# Mutating a nanobody against the enamine deaminase RidA

A tryptophan on one helix is the landmark of this site on the bacterial enamine deaminase RidA. Around it lie aliphatic side chains, arginines and glutamates, and a neighbouring helix that ends in a loop.

Target sequence: MQATVINAADAPQPVGGYAQAVDLKKFSRLLVISGQIPVRADDGSVPADFTTQCRLAWGNVIAQLRAAGLAVENLIKVTIFLSDRRYAAENRAVRQEVLGEHPVALTVIITGIFDEKWLLEIEAMAAE

Starting nanobody (VHH), the binder: EVQLVESGGGLVQAGGSLRLSCVASGITEGLYFMAWYRQPPGNERDWVATIRGGTTGYADSVKGRFTVSRDNAKNTLYLQMNSLEPEDTATYYCWDWDRKIWGQGTLVTVSS

Predicted complex (target, then binder):
């Protein structure tokens, strides 16, 4: 797989380490990951605070990657749905904890989420 | 059953150093995606450092002072903490992103 970051000079530059596009060539596999919710698999519980929910939702993304034999380094696109813009800073912080310097194409949207207890949802795509 | 056990915490004077260990038991595949967090008294758990494969990352507050490393022959994660400051006082926890388990924590107290 060959993945290239594209940040076109005649469009806005990225702010905060994500890629404006990821150009993928010579890949053999695409994994499409449903929106992961901040629910614990063992008991169905949902933590109250955003940061704990965010780490849990990312943990659920990582679980899907691991079940497919992939890792965070295989992520190419991430979409994060936040229930409220007040969570923007915590969202960015947890994303840094997980991705580090690994670039992904990124979308973050403020929207209503299916269950009011869920403060976020994360969908993703990965490739190798 | 997989368990993570931290050790190496204690009382240290500002400017000093400590090395924390996190030993994983009950695993067969080694450690890949691990992190250190810390919980200051009366606060939430804050991210400290991550190691994923061969890549490391650090919170701004610890960059240049702390180093995360891993020895998969011993199933052990390390945190080398240098130039310690009183604000580094916390219970330190290791976290396994793949297995979604926490260690039980080791207390670090940095006196001035």
């Amino acid at each position: 797989m060959q993945a290239t970051v594209i940040n076109a000079a005649d469009a806005p530059q990225p702010v905060g380490g994500y890629a404006q596009a990821v150009d993928l060539k010579k890949f053999s596999r695409l994994l499409v990951i449903s929106g992961q919710i901040p629910v614990r698999a063992d008991d169905g519980s949902v933590p109250a605070d955003f940061t704990t929910q965010c780490r849990l939702a990312w943990g659920n993304v990582i679980a899907q990657l691991r079940a497919a034999g992939l890792a965070v380094e295989n992520l190419i696109k991430v979409t994060i749905f936040l229930s409220d813009r007040r969570y923007a800073a915590e969202n960015r912080a947890v994303r840094q904890e997980v991705l580090g310097e690994h670039p992904v194409a990124l979308t973050v949207i403020i929207t209503g989420i299916f269950d009011e207890k869920w403060l976020l949802e994360i969908e993703a795509m990965a490739a190798e | 059953e997989v368990q993570l056990v931290e050790s190496g915490g204690g009382l240290v004077q500002a400017g000093g150093s400590l090395r924390l260990s996190c030993v994983a038991s009950g695993i067969t595949e080694g450690l890949y995606f691990m992190a250190w967090y810390r919980q200051p008294p009366g606060n939430e758990r804050d991210w400290v450092a991550t190691i994923r494969g061969g890549t490391t990352g650090y919170a701004d507050s610890v960059k240049g002072r702390f180093t995360v490393s891993r020895d998969n022959a011993k199933n052990t994660l390390y945190l080398q903490m240098n130039s310690l400051e009183p604000e580094d006082t916390a219970t330190y926890y290791c976290w396994d992103w793949d297995r979604k388990i926490w260690g039980q924590g080791t207390l670090v107290t940095v006196s001035s």

All structures and outcomes here are predictions, and experiments might tell a different story. Numbering is sequential along each chain and follows no antibody scheme.

The target's landmark, Trp58, shares its helix with Arg55, Gly59, Asn60, Ile62 and Arg66, which face the binder's CDR3. The binder's CDR1 reaches the target's Ala71, Val72 and Glu73, while CDR2 meets the helix end at Glu97, Val98 and Leu99. Each step mutates the best design so far and is compared with it.

## Step 1: R52L

The binder's Arg52, in CDR2, packs against the target's Val72 and Glu73, forms a salt bridge with Glu73, and hydrogen-bonds to the backbone of Val98 and Leu99. With leucine there, predicted binding is far weaker, and the starting design stays. The model cannot place the variant reliably, probably because a hydrocarbon side chain supplies neither charge nor hydrogen bonds.

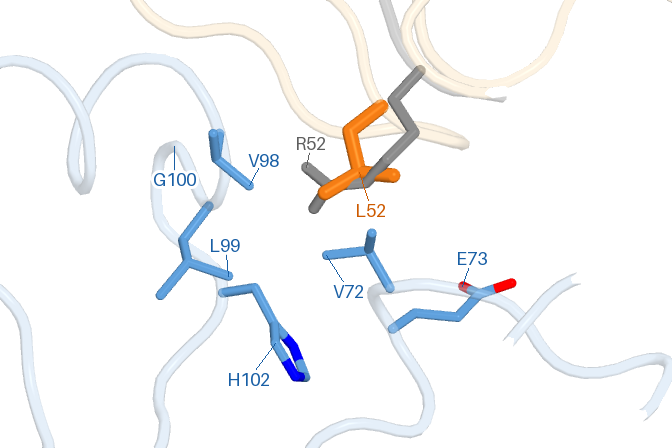
R52L near the target's Val72, Glu73, Val98 and Leu99, with the old side chain gray, the new one orange and target residues blue. In every panel, a dashed line is a polar contact in that particular model; some don't hold up in repeat predictions, and the text doesn't count them.

## Step 2: T50A + D98G

The binder's Thr50 (CDR2) hydrogen-bonds to the backbone of the target's Glu97, and its Asp98 (CDR3) packs and forms a salt bridge with the target's Arg66. The double mutant outperforms the start in silico, and both mutations are carried forward.

Ala50 makes no lasting contact, and Gly98 only grazes the target's Gly59, Ile62 and Ala63. The binder's Tyr37 gains a hydrogen bond to Arg55 and its Lys100 gains packing on Leu56 and Asn60, though its Trp97 loses Gly59. Glycine may let CDR3 settle differently, but neither mutation can be credited alone.

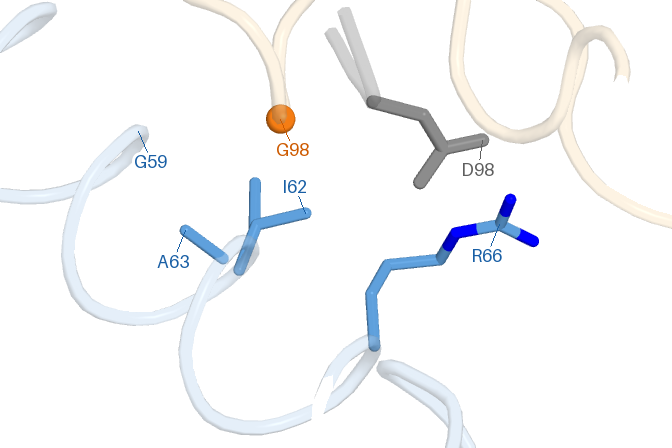
D98G beside the target's Gly59, Ile62, Ala63 and Arg66.

## Step 3: W97N

The binder's Trp97, in CDR3, lies against the target's Arg55, Trp58, Ile62 and Val98. Asparagine makes the design far less likely to bind, by the model, and is dropped. No dependable pose emerges; a small amide presumably cannot cover this largely nonpolar patch.

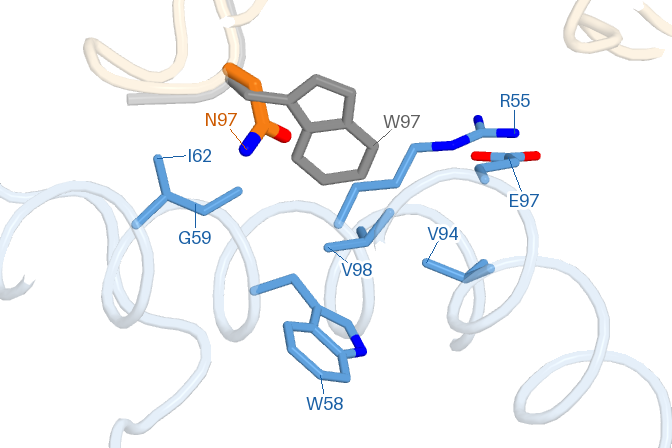
W97N, with the variant laid onto the earlier pose, near the target's Arg55, Trp58, Ile62 and Val98.

## Step 4: W97Y

Tyrosine now replaces the binder's Trp97 over the same four target residues. The result is far inferior by the score, so tryptophan stays. The pose is again uncertain, suggesting that an aromatic ring is not enough and that the indole's size and shape matter.

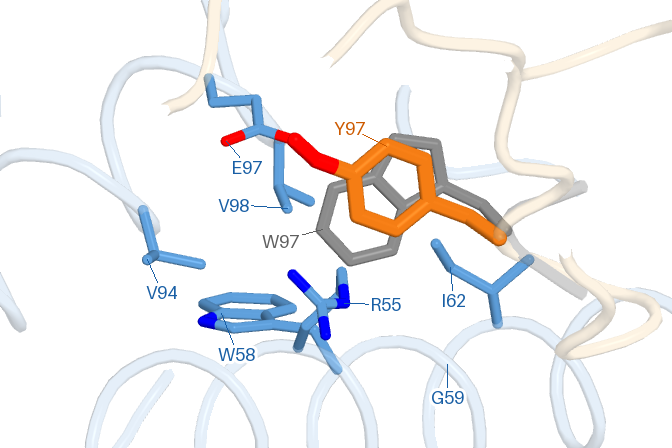
W97Y near the target's Arg55, Trp58, Ile62 and Val98.

## Step 5: Y32E

In the best design so far, the binder's Tyr32 (CDR1) packs on the target's Ile62, Arg66 and Ala71 and hydrogen-bonds to the backbone of Val72. Glutamate leaves predicted binding about the same and is not adopted. Glu32 merely brushes Ala71, so the tyrosine's contacts seem to contribute little here.

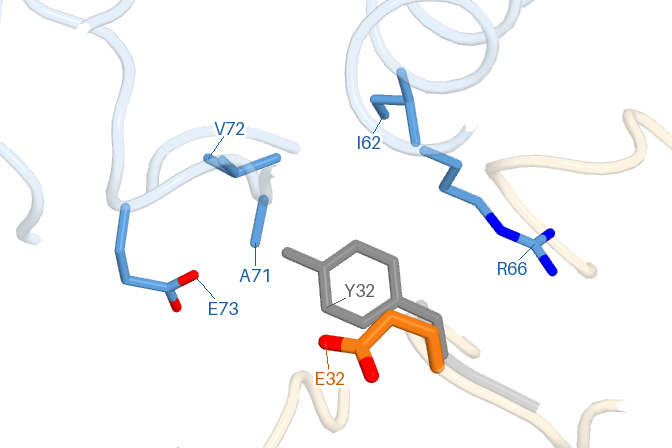
Y32E near the target's Ile62, Arg66, Ala71 and Val72.

## Step 6: R52T

Threonine replaces the binder's Arg52, which links the target's Val72 and Glu73 to the backbone of Val98 and Leu99. The variant underperforms by a wide margin in silico and is discarded. It has no convincing pose: threonine can hydrogen-bond, but it is uncharged and probably too short.

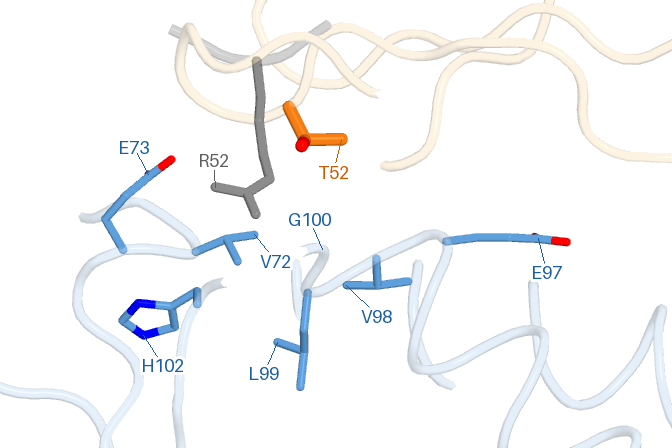
R52T, with the variant laid onto the earlier pose, near the target's Glu73, Val98 and Leu99.

## Step 7: R52A

Alanine takes the place of the binder's Arg52, the salt-bridge partner of the target's Glu73. Predicted binding is much weaker, and arginine remains. Ala52 holds no persistent contact. Since a methyl group is unlikely to clash, the loss probably reflects the arginine's missing interactions.

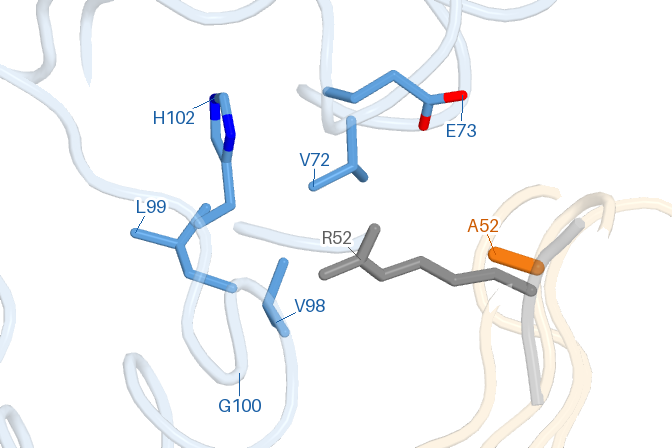
R52A near the target's Val72, Glu73, Val98 and Leu99.

## Step 8: F33Y + R52N

The binder's Phe33 (CDR1) packs among the target's Ile62, Val72 and Val98, while its Arg52 bonds to Glu73 and the helix end. By the model, this pair is far less likely to bind, and neither mutation is kept. No trustworthy pose is found. A hydroxyl may be unwelcome among aliphatic residues, but losing the arginine could explain the whole result.

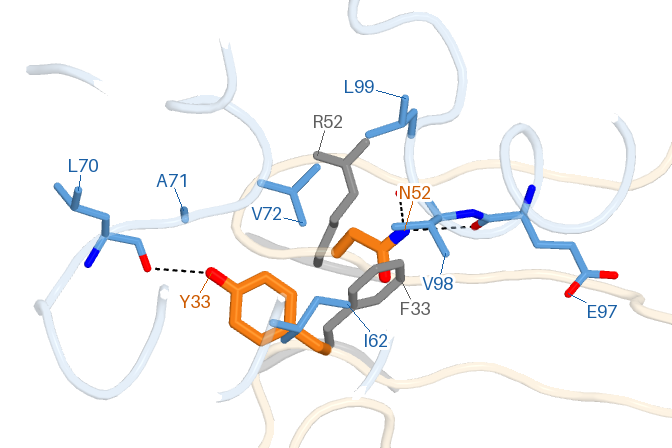
F33Y + R52N near the target's Ile62, Val72, Val98 and Leu99.

## Step 9: W97D + K100Y

The binder's Trp97 covers the patch around the target's Trp58, and its Lys100 (CDR3) packs along Leu56, Gly59 and Asn60, hydrogen-bonding to Asn60. The combination is greatly inferior by the score and is set aside. The model settles on no pose. Putting a charge on the nonpolar patch is a plausible cause, which leaves the effect of Tyr100 unknown.

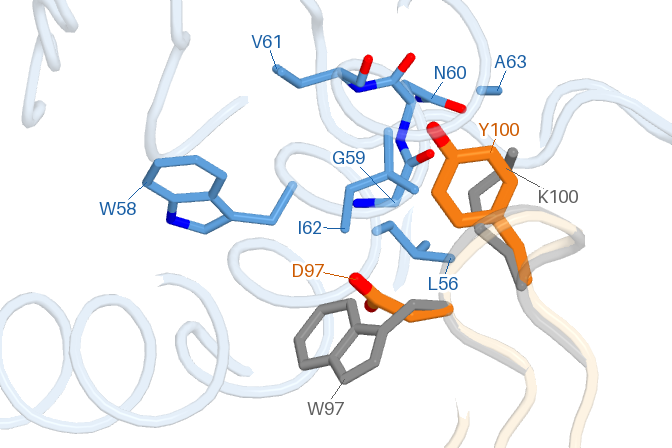
W97D + K100Y, with the variant laid onto the earlier pose, near the target's Leu56, Trp58, Gly59 and Asn60.

## Step 10: K100I

Isoleucine replaces the binder's Lys100, which lies along the target's helix and hydrogen-bonds to Asn60. This design underperforms in silico, so lysine stays. Ile100 still packs on the target's Leu56, Gly59 and Asn60, and the binder's Trp97 regains Gly59, but the hydrogen bond is gone. The position appears to prefer a polar tip.

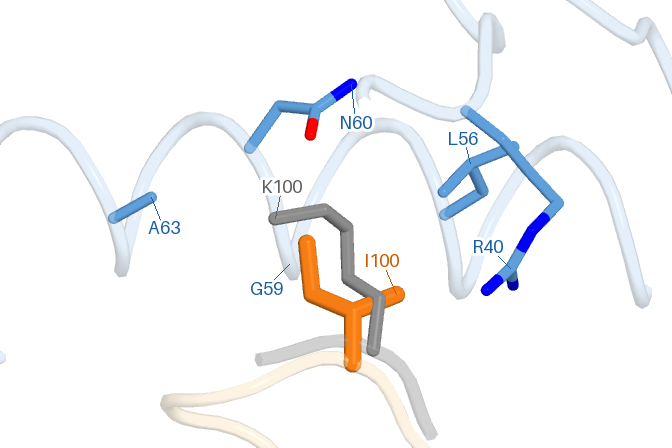
K100I beside the target's Leu56, Gly59 and Asn60.

## Step 11: G30Y

The binder's Gly30, in CDR1, makes only glancing contact with the target's Arg66. Tyrosine gives weaker predicted binding and is not retained. The ring finds no stable partner, while the binder's Trp97 gains the target's Gly59 and its Lys100 loses Leu56. These contacts do not clearly explain the decline.

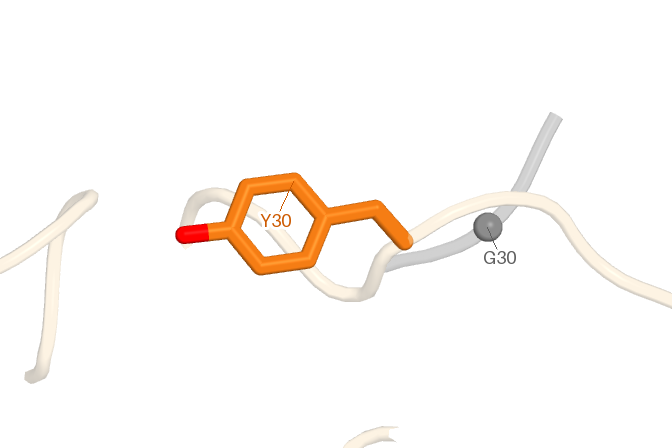
G30Y, with no target residue close enough to be drawn.

## Step 12: G57Y

The binder's Gly57, in CDR2, has no regular contact with the target. With tyrosine, the design is more likely to bind, by the model, and becomes the best design so far.

Tyr57 packs on the target's Glu97 and Gly100 and hydrogen-bonds to the backbone of Glu97 and Val98. Helix ends expose backbone carbonyls, natural partners for a hydroxyl, which likely explains the gain. The binder's Gly98 also gains a backbone hydrogen bond to Arg66 and its Trp97 regains Gly59, while the Tyr37 and Lys100 contacts added in step 2 disappear.

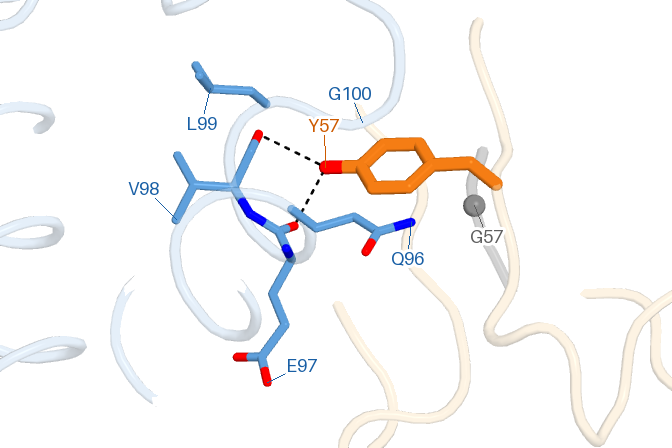
G57Y beside the target's Glu97, Val98, Leu99 and Gly100.

## Step 13: Y32W

The binder's Tyr32 now packs on the target's Ala71 and hydrogen-bonds to Glu73. Tryptophan is far inferior by the score and is rejected. The pose shifts and Trp32 keeps no steady contact. The binder's Arg52 loses its packing on Glu73 and its bond to Val98, and its Trp97 loses Gly59. Since glutamate was tolerated earlier, bulk is the likelier problem.

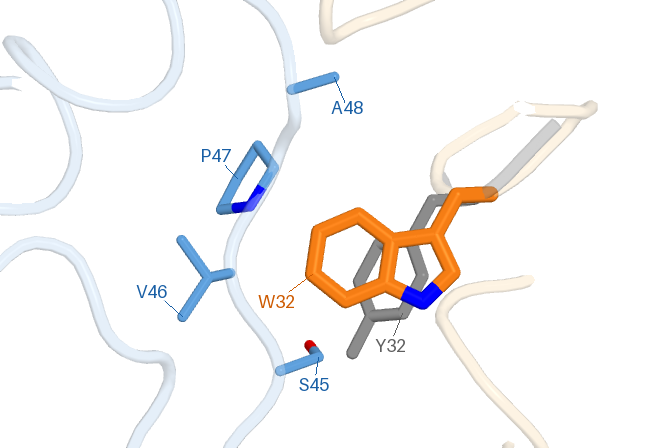
Y32W, with the old binder laid onto the new pose, near the target's Ser45, Val46, Pro47 and Ala48.

## Step 14: R52K

Lysine replaces the binder's Arg52, which touches the target's Val72, Glu73, Val98 and Leu99. Predicted binding falls sharply, and arginine stays.

Lys52 retains the Glu73 salt bridge and the Val98 backbone bond but loses Val72 and Leu99. The binder's Tyr57 also loses both hydrogen bonds and its packing on Glu97, although its Lys100 regains packing on Leu56 and Asn60. Charge alone seems insufficient: arginine's broad guanidinium group can serve several acceptors at once.

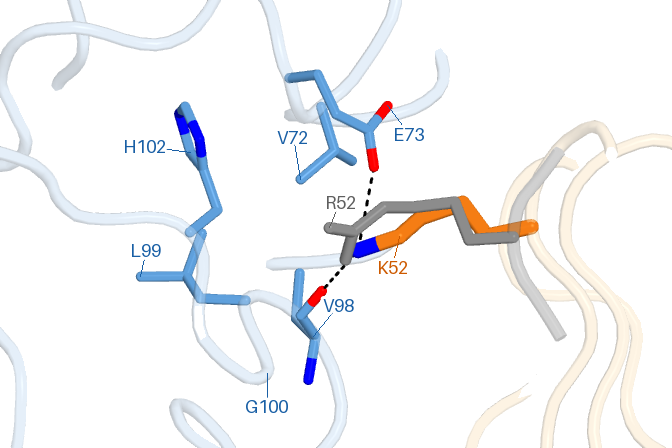
R52K near the target's Val72, Glu73, Val98 and Leu99.

## Step 15: F33P + Y57F

The binder's Phe33 sits among the target's Ile62, Val72 and Val98, and its Tyr57 bonds to the helix end. The double mutant underperforms heavily in silico and is dropped.

Pro33 reaches only Ile62, and Phe57 packs on the target's Glu97 and Gly100 without hydrogen bonds. CDR1 contacts rearrange too: the binder's Glu29 trades its Arg66 salt bridge for a backbone hydrogen bond, and its Tyr32 moves from Ala71 and Glu73 to Ile62 and Arg66. Either mutation could be responsible.

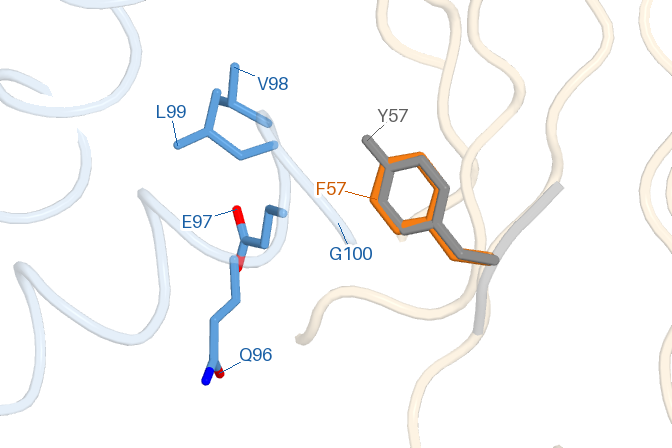
Y57F beside the target's Glu97, Val98 and Gly100.

## Step 16: K100Q

The binder's Lys100 currently packs on the target's Gly59 and hydrogen-bonds to Asn60. Glutamine is superior by the score and is carried forward. Gln100 keeps the packing and hydrogen-bonds to the Gly59 backbone instead. A neutral amide may suit this arginine-bearing helix better than another positive charge.

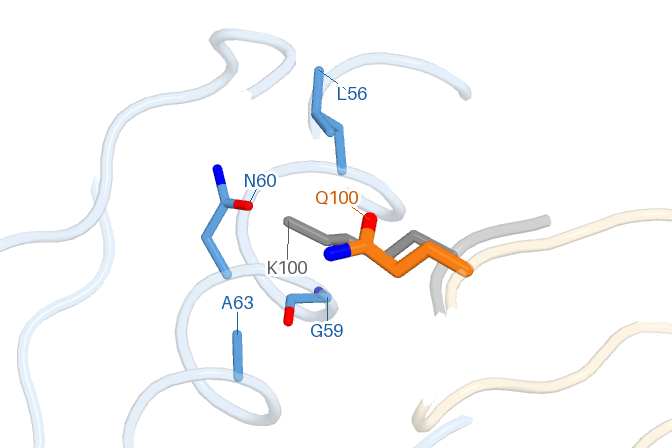
K100Q beside the target's Leu56, Gly59 and Asn60.

## Step 17: M34V + Q100I

The binder's Met34 (CDR1) makes no sustained target contact, while its Gln100 packs and hydrogen-bonds at the target's Gly59. With both changed, the design is much less likely to bind, by the model, and neither is kept.

Val34 also stays clear of the target, and Ile100 packs on Leu56 and Gly59 with no hydrogen bond. That echoes step 10, but M34V may also disturb the nanobody's own packing.

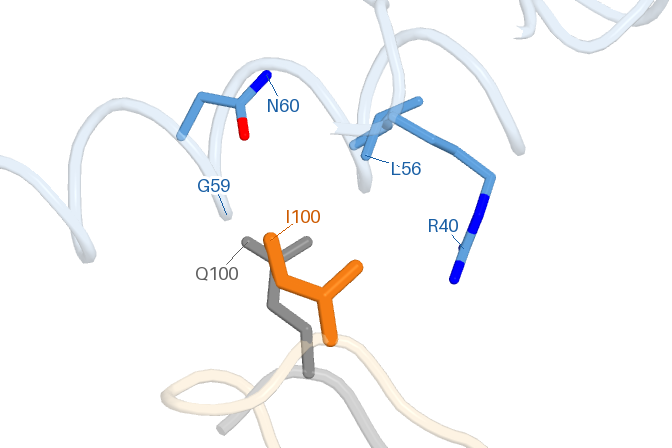
Q100I near the target's Leu56, Gly59 and Asn60.

## Step 18: Y57L

The binder's Tyr57 packs on the target's Glu97 and Gly100 and bonds to the backbone of Glu97 and Val98. Leucine weakens predicted binding, so tyrosine remains. Leu57 touches only Gly100, suggesting that nonpolar bulk cannot replace the ring and its hydroxyl.

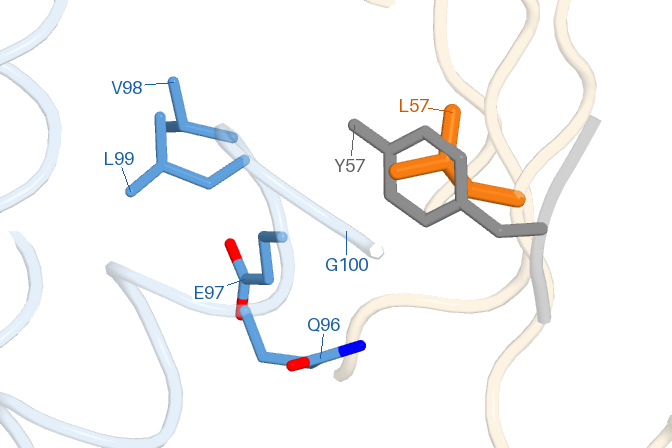
Y57L beside the target's Glu97, Val98 and Gly100.

## What this target wants from a binder

The best design overall is T50A + G57Y + D98G + K100Q. Its predicted binding is far stronger than the start's, and its interface is modelled with confidence.

Final sequence: EVQLVESGGGLVQAGGSLRLSCVASGITEGLYFMAWYRQPPGNERDWVAAIRGGTTYYADSVKGRFTVSRDNAKNTLYLQMNSLEPEDTATYYCWDWGRQIWGQGTLVTVSS

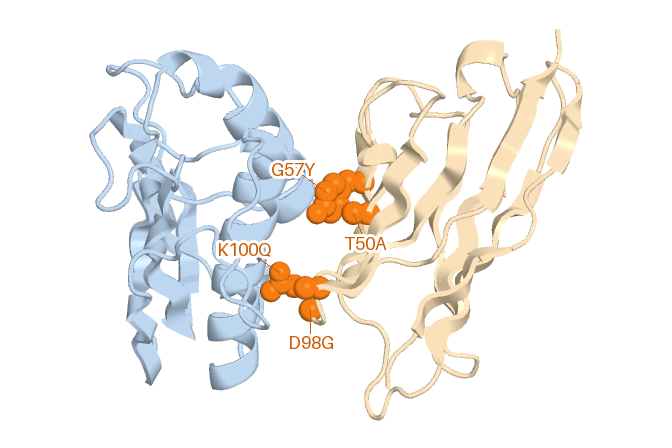
The whole final complex, with the target pale blue, the binder pale orange and the side chains that differ from the start as orange spheres.

The predictions favor two anchors on the binder. Arg52 spans the target's Glu73 and the backbone of Val98 and Leu99, and Trp97 covers the patch of Arg55, Trp58, Ile62 and Val98. The binder's Phe33 adds nonpolar packing between them, and its framework residues Tyr37 and Trp47 meet the target's Glu97, though none of these three was mutated alone.

Around the anchors, the predictions favor side chains that both pack and hydrogen-bond to target backbone: tyrosine at binder position 57 and glutamine at 100. The binder's Ala50 and Gly98 are favored as a pair, despite giving up a hydrogen bond and a salt bridge.

They argue against replacing either anchor, even with lysine at 52 or tyrosine at 97, against aliphatic side chains at 57 and 100, and against extra bulk at 30 and 32.